Scientist: What is the target?

Colleague: It is a phage head-tail adapter protein from Lachnospiraceae, or possibly one domain of it. The site is mostly a face of beta strands, bordered by loops and a little helix.

Scientist: The target sequence is: MARKKQKSYSDGIAELYRKKDPESNVKSLDDLEYLGFLYYTEKSNRQQDVEFAQQLGTTLSLKIATPDDGNMDSSRNVVIGDTIYAIIYIDRSRAEQELYFYLEEVRKIE

The starting nanobody, numbered sequentially along its chain, is: QVQLVETGGGLVQAGGSLRLSCAASGNTSGLKYNGWYRQAPGKQRELVAAIDSDGDTEYADSVQGRFTISRDNAKNAVYLQMNSLTPEDTAVYFCNAFSRDRSGSKRVSMYWGQGTQVTVSS

How are variants judged?

Colleague: All structures and effects on binding are computed, not measured. Each variant is built on the best design so far, the template, and compared with it. Mutations are always in the nanobody.

Scientist: Is the variant with Asp56Asn, Glu58Phe and Phe98Tyr a stronger binder than the start?

Colleague: Yes, it is predicted to be stronger and becomes the template. In CDR2, two acids that only graze the target give way to Asn56, against target Phe37, and Phe58, against target Pro67. In CDR3, Tyr98 keeps target Gly12 and Ile13 but leaves Tyr39. Neutral residues may suit this hydrophobic patch, though the credit is shared.

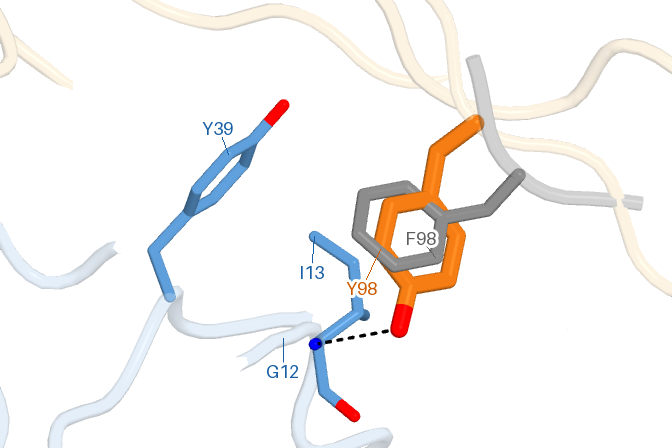
Phe98Tyr near target Gly12, Ile13 and Tyr39, with the old side chain gray, the new one orange and target residues blue. Throughout, dashed lines are the polar contacts of just the one model drawn; the text goes by what most predictions agree on, which may be fewer bonds.

Scientist: What happens to binding with Tyr33Trp, Phe58Arg and Tyr98Thr?

Colleague: It likely falls sharply, and no reliable pose emerges. In the template, CDR1's Tyr33 touches target Ile13, Glu15 and Phe37 and hydrogen-bonds to Glu15 and Tyr34. Enlarging it while removing the rings at 58 and 98 may disturb too much packing.

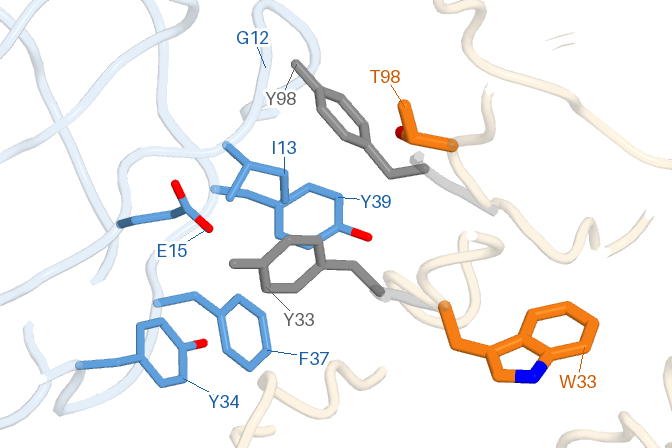
Tyr98Thr and Tyr33Trp laid onto the template's pose, near target Ile13, Glu15 and Phe37.

Scientist: If Tyr33Leu, Tyr98Asn and Gly104Ser were made, would binding suffer?

Colleague: Yes, badly, the predictions say, again without a dependable pose. Both tyrosines around target Ile13 go, while CDR3's Gly104 only skims target Glu110. Losing Tyr98 is common to both setbacks, but neither isolates it.

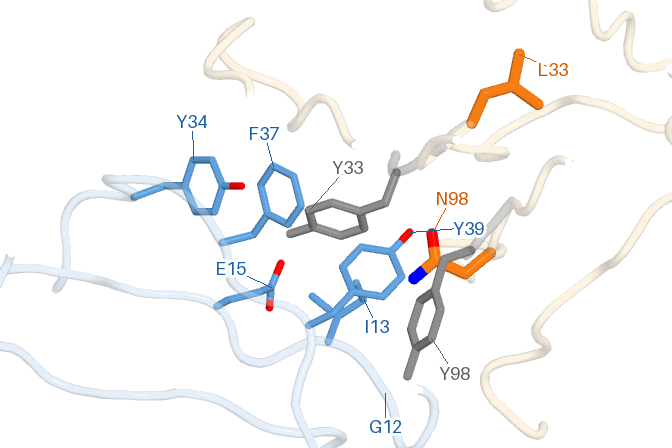
Tyr98Asn and Tyr33Leu laid onto the template's pose, near target Gly12, Ile13 and Glu15.

Scientist: Is Ser105His a stronger binder?

Colleague: No, it is predicted to be equivalent, so the template stays. This CDR3 serine has no lasting contact, and histidine merely brushes target Gly81 and Ile109.

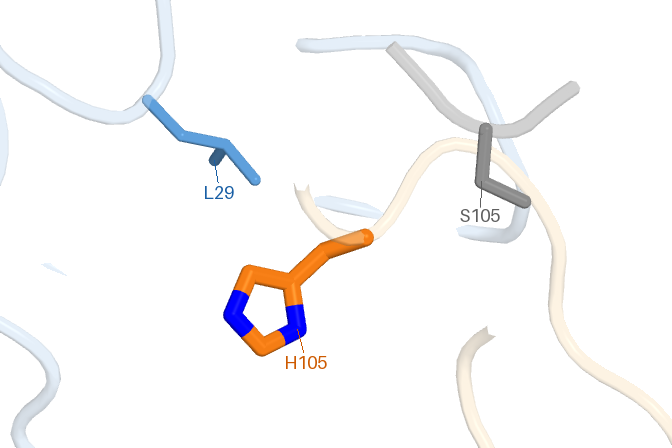
Ser105His near target Leu29, with the old binder laid onto the new pose.

Scientist: What happens with Ala50Leu, Asp54Tyr and Lys106Tyr?

Colleague: Binding likely drops steeply, and the pose is uncertain. CDR2's Ala50 fits against target Phe37 and Tyr39, where leucine may lack room. But Asp54, near target Tyr34, and CDR3's Lys106, beside acidic target Asp82 and Glu110, also turn bulky, so the cause is unresolved.

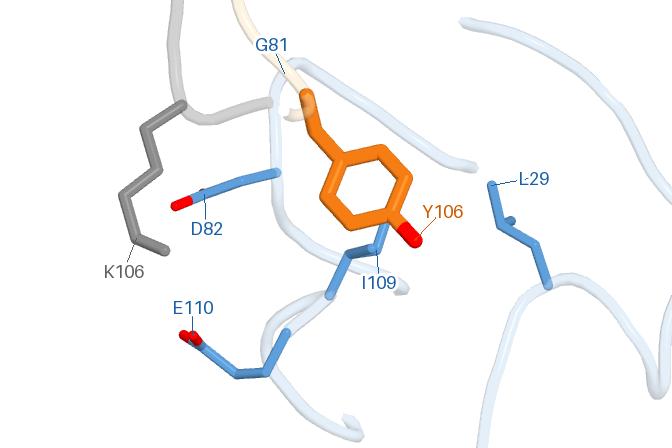
Lys106Tyr laid onto the template's pose, near target Asp82, Ile109 and Glu110.

Scientist: Would Lys32Tyr, Asp52Val, Phe58Ile and Val108Thr hurt binding?

Colleague: Yes, a large loss is predicted, with no trustworthy pose. Valine cannot supply the hydrogen bond from CDR2's Asp52 to target Tyr34. CDR1's Lys32 also touches that tyrosine, and Phe58 covers target Pro67, so several contacts are at risk. CDR3's Val108 hardly reaches the target.

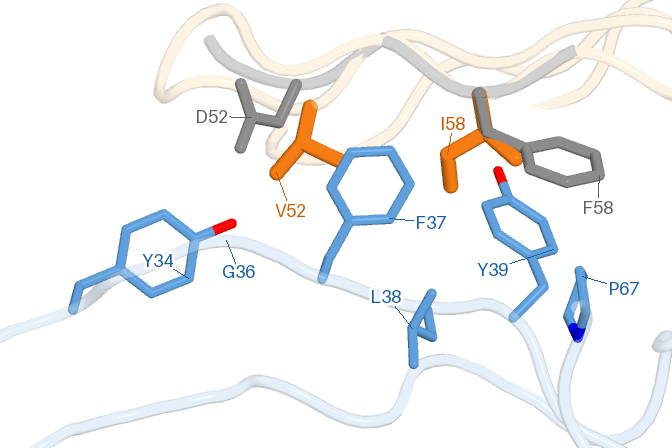
Phe58Ile and Asp52Val laid onto the template's pose, near target Tyr34, Phe37 and Pro67.

Scientist: Is Tyr33Val a stronger binder?

Colleague: Yes, much stronger by prediction, and it is the new template. Valine gives up tyrosine's hydrogen bonds but nestles among target Ile13, Phe37 and Tyr39. Meanwhile Lys32 reaches target Glu15, Asp54 meets target Tyr34, and Asn56 hydrogen-bonds to the backbone of target Leu35. A compact side chain apparently lets its neighbours settle in.

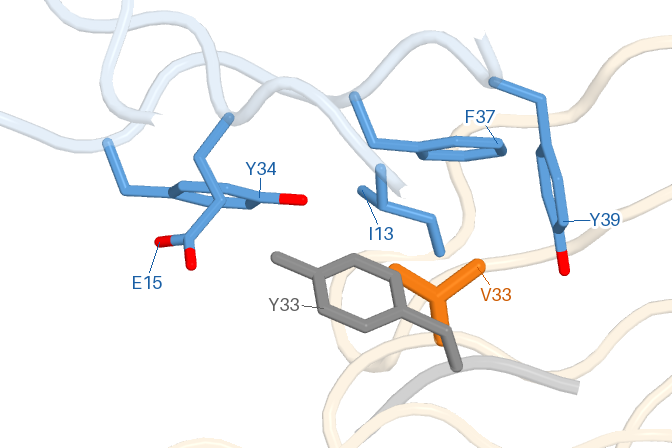
Tyr33Val among target Ile13, Glu15, Tyr34, Phe37 and Tyr39.

Scientist: What happens with Lys32Val, Lys106Phe and Val108Ser?

Colleague: Binding likely goes down, so we keep the template. Val32 loses lysine's salt bridge to target Glu15 and hydrogen bond to target Tyr17. Phe106 trades target Asp82 for Leu29, and Ser108 loosens from target Gly81. Removing positive charges beside acids is a plausible cause.

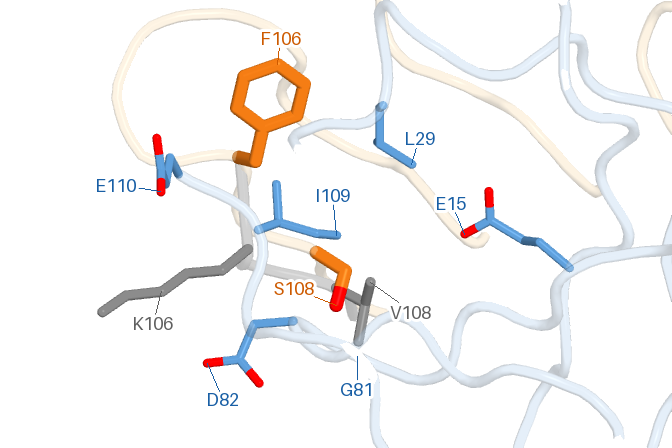
Lys106Phe and Val108Ser near target Leu29, Gly81, Asp82 and Ile109.

Scientist: Would binding suffer with Asn96Phe?

Colleague: No, it is expected to hold steady, and the template stands. At the base of CDR3, a hydrogen bond to target Tyr39 becomes ring packing against it, seemingly an even trade, though Lys106 leaves target Asp82.

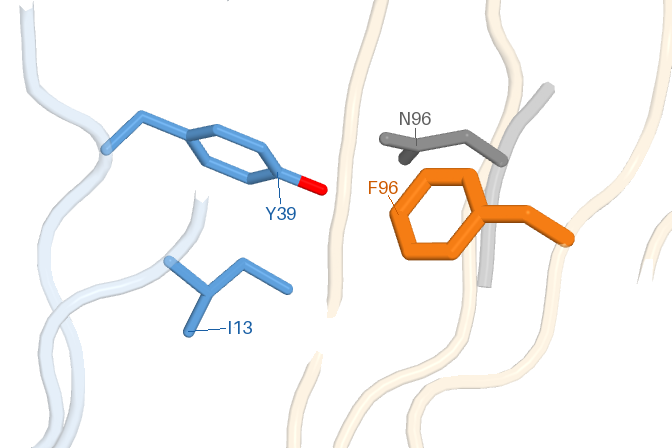
Asn96Phe beside target Ile13 and Tyr39.

Scientist: Is Asp54Asn a stronger binder?

Colleague: Yes, in the prediction, and it is carried forward. Asparagine stays against target Tyr34 and adds a hydrogen bond to the backbone of target Leu35. Its amide can donate where aspartate cannot, and shedding the charge may itself help.

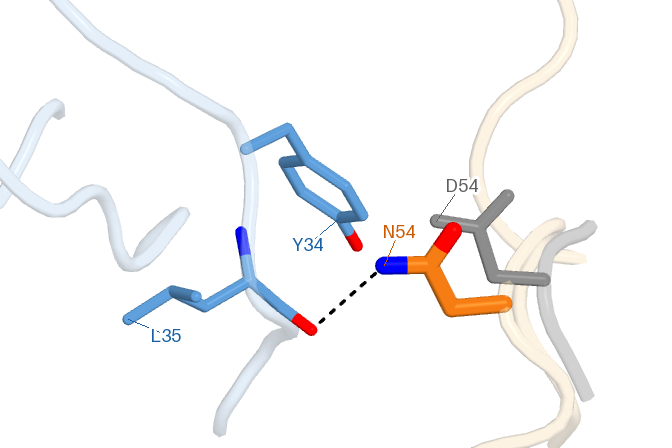
Asp54Asn beside target Tyr34 and Leu35.

Scientist: What happens with Tyr98Phe?

Colleague: Binding likely goes down, so tyrosine stays. Both rings lie against target Ile13 and Glu15, but only tyrosine hydrogen-bonds to Glu15. Asn54 also loses its backbone bond. Despite new contacts elsewhere, the hydroxyl appears to matter.

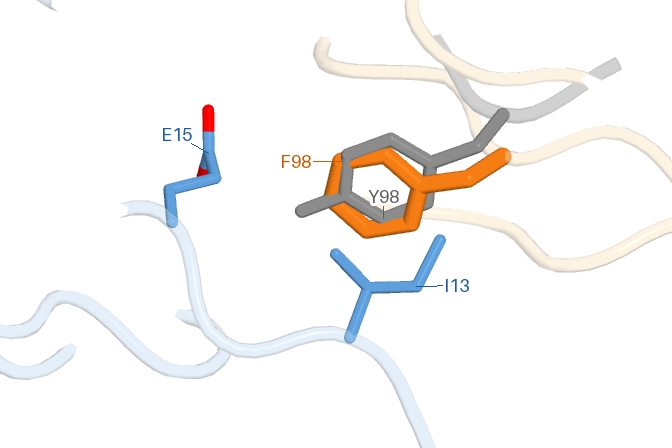
Tyr98Phe beside target Ile13 and Glu15.

Scientist: Would Gly30Asn, Leu31Ile, Asn34Thr and Asn54Leu hurt binding?

Colleague: No, modelled binding improves, and all four enter the template. Leu54 replaces the backbone hydrogen bond with hydrophobic contact spanning target Tyr34 and Leu35. The CDR1 positions make no stable contact before or after, but could shape the loop, so leucine cannot take sole credit.

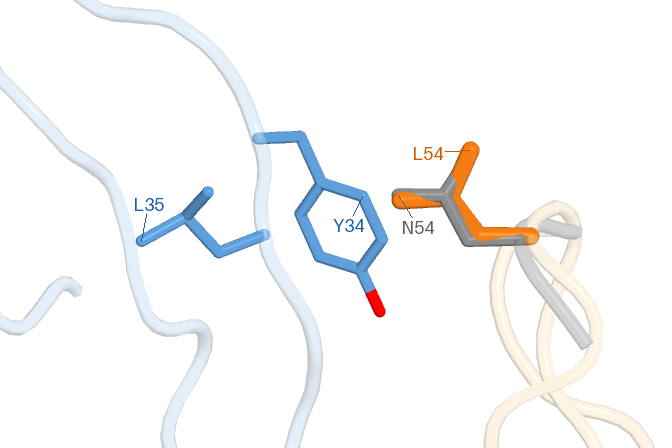
Asn54Leu beside target Tyr34 and Leu35.

Scientist: Is the variant with Phe58Gly, Tyr98Asp and Lys106Arg stronger?

Colleague: No, it is predicted to be far weaker, and the pose moves. Glycine leaves only a backbone hydrogen bond to target Tyr39 where Phe58 covered target Phe37, Tyr39 and Pro67. Asp98 puts a negative charge beside target Glu15, probably repelling it, and Arg106 loses target Asp82 and Ile109.

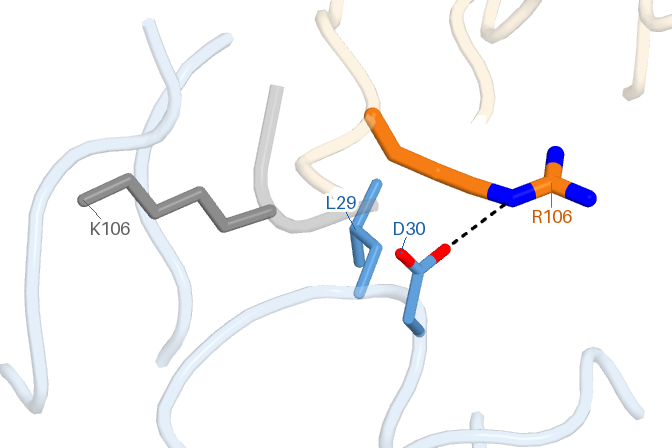
Lys106Arg near target Leu29 and Asp30, with the old binder laid onto the new pose.

Scientist: What happens with Lys32Tyr, Arg100Lys and Ser105Met?

Colleague: Binding likely falls a long way. In CDR3, Lys100 keeps the salt bridge to target Glu15 but lacks arginine's contact with target Leu29 and hydrogen bond to the target Gly81 backbone. Tyr32 adds target Ile13 and Met105 settles against target Leu29 and Ile109, yet the pose shifts and CDR2 loses contacts. Charge alone may not replace arginine.

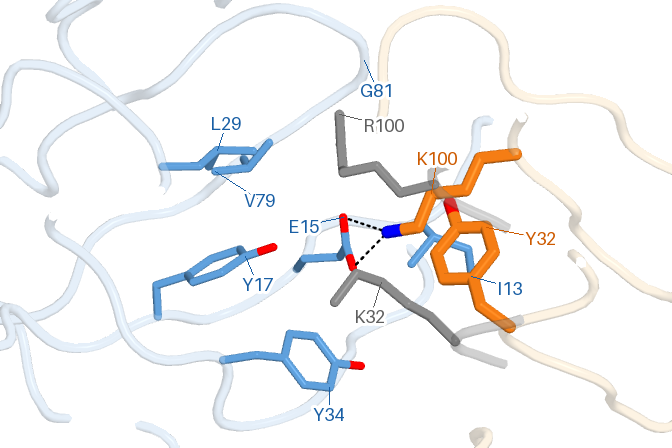
Arg100Lys and Lys32Tyr near target Ile13, Glu15, Leu29 and Gly81.

Scientist: Would binding suffer with Ser53Val, Leu54Asn and Lys106Ile?

Colleague: No, it is predicted to hold level, so the template is unchanged. In CDR2, Val53 leans more fully on target Tyr34, and Asn54 hydrogen-bonds to the backbone of target Tyr34 and Leu35. Ile106 keeps target Ile109 but drops Asp82. Gains and losses may cancel.

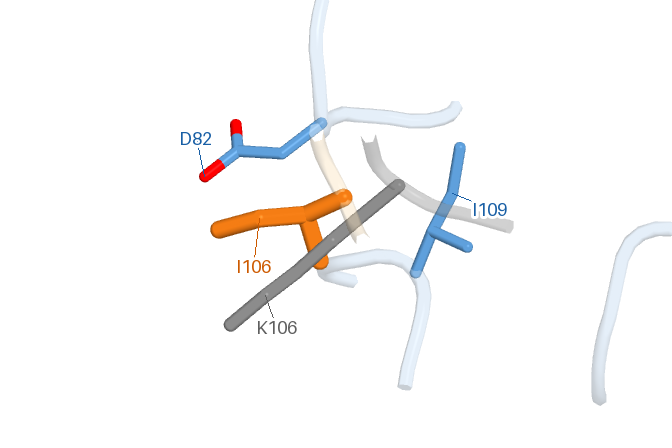
Lys106Ile beside target Asp82 and Ile109.

Scientist: Is the variant with Leu54Tyr, Arg100Tyr and Lys106Tyr stronger?

Colleague: No, it is modelled as weaker, with a displaced pose. Tyr54 loses target Leu35, and Tyr106 exchanges target Ile109 for Gly81. Tyr100 hydrogen-bonds to target Glu15 but gives up the salt bridge and the Gly81 backbone bond, again suggesting that arginine is useful.

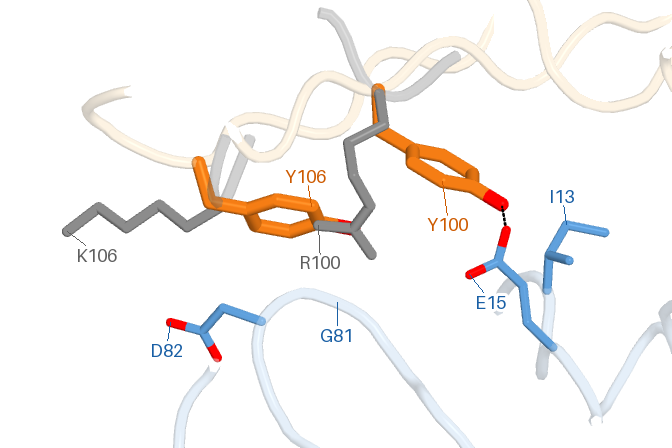
Arg100Tyr and Lys106Tyr near target Glu15, Gly81 and Asp82, with the old binder laid onto the new pose.

Scientist: What happens with Asp52Ile?

Colleague: Binding likely drops heavily. Aspartate hydrogen-bonds to target Tyr34 and touches target Phe37, whereas isoleucine ends up by target Leu38 and Asp69. The nanobody shifts, pulling Val33 off target Ile13 and Phe37 and Lys32 off target Glu15. That hydrogen bond probably helps hold the pose.

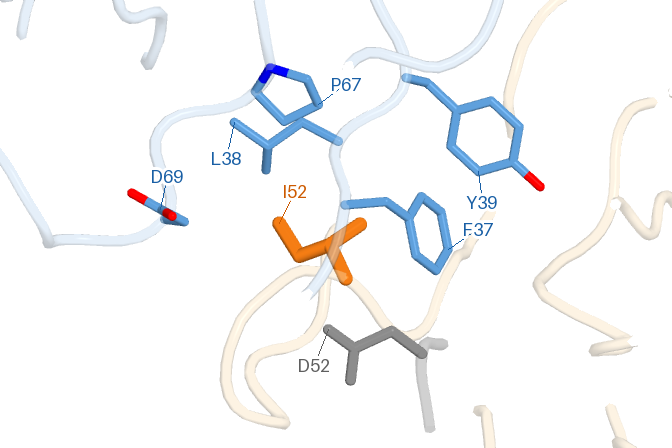
Asp52Ile near target Phe37, Leu38 and Asp69, with the old binder laid onto the new pose.

Scientist: Would binding suffer with Gly35Arg?

Colleague: Yes, severely, according to the prediction. This CDR1 glycine has no persistent contact, while arginine touches target Ile13 and hydrogen-bonds to target Tyr39, and Lys106 loses target Asp82. Those contacts don't explain so large a fall; crowding or burying a charge might.

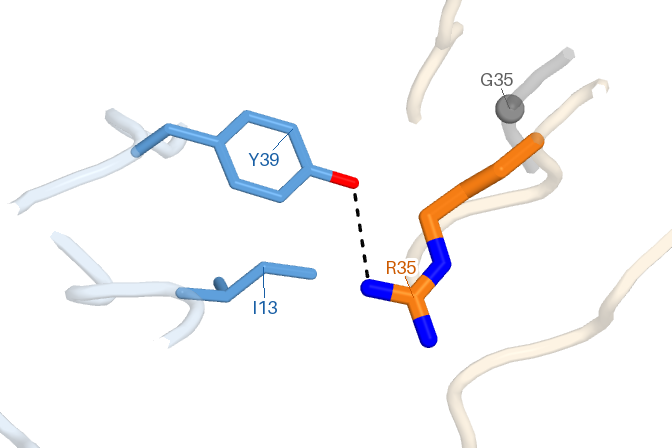
Gly35Arg beside target Ile13 and Tyr39.

Scientist: Which design is best overall?

Colleague: The one carrying Gly30Asn, Leu31Ile, Tyr33Val, Asn34Thr, Asp54Leu, Asp56Asn, Glu58Phe and Phe98Tyr. It is predicted to bind far better than the start, with a confidently modelled interface.

Its sequence is: QVQLVETGGGLVQAGGSLRLSCAASGNTSNIKVTGWYRQAPGKQRELVAAIDSLGNTFYADSVQGRFTISRDNAKNAVYLQMNSLTPEDTAVYFCNAYSRDRSGSKRVSMYWGQGTQVTVSS

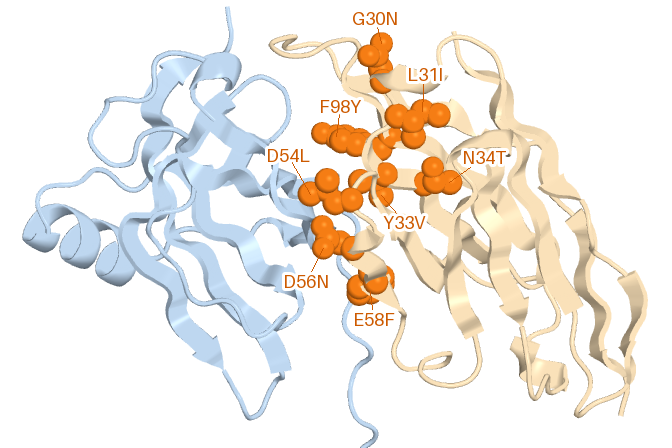
The whole final complex, with the target pale blue, the nanobody pale orange and side chains that differ from the start as orange spheres.

Scientist: So what does this target want from a binder?

Colleague: The predictions favor close hydrophobic cover of target Ile13, Phe37, Tyr39 and Pro67, supplied by compact Val33 and Ala50, framework Leu47 and aromatic Phe58. Along target Tyr34 and Leu35, they favor Asp52 and Asn56 for hydrogen bonds and a neutral leucine or asparagine at 54. Target Glu15 suits donors and positive charge, from Tyr98, Arg100 and Lys32, while Lys106 meets target Asp82 and Ile109 but seems more replaceable. Positions 96 and 105 tolerate the changes tried.

The clearest things to avoid are tyrosine's bulk at 33, arginine at 35, a hydrophobic replacement for Asp52 and losing the hydroxyl at 98. Less certainly, because those mutations come in groups, the predictions disfavor an acid beside target Glu15, removing the ring at 58 and replacing Arg100.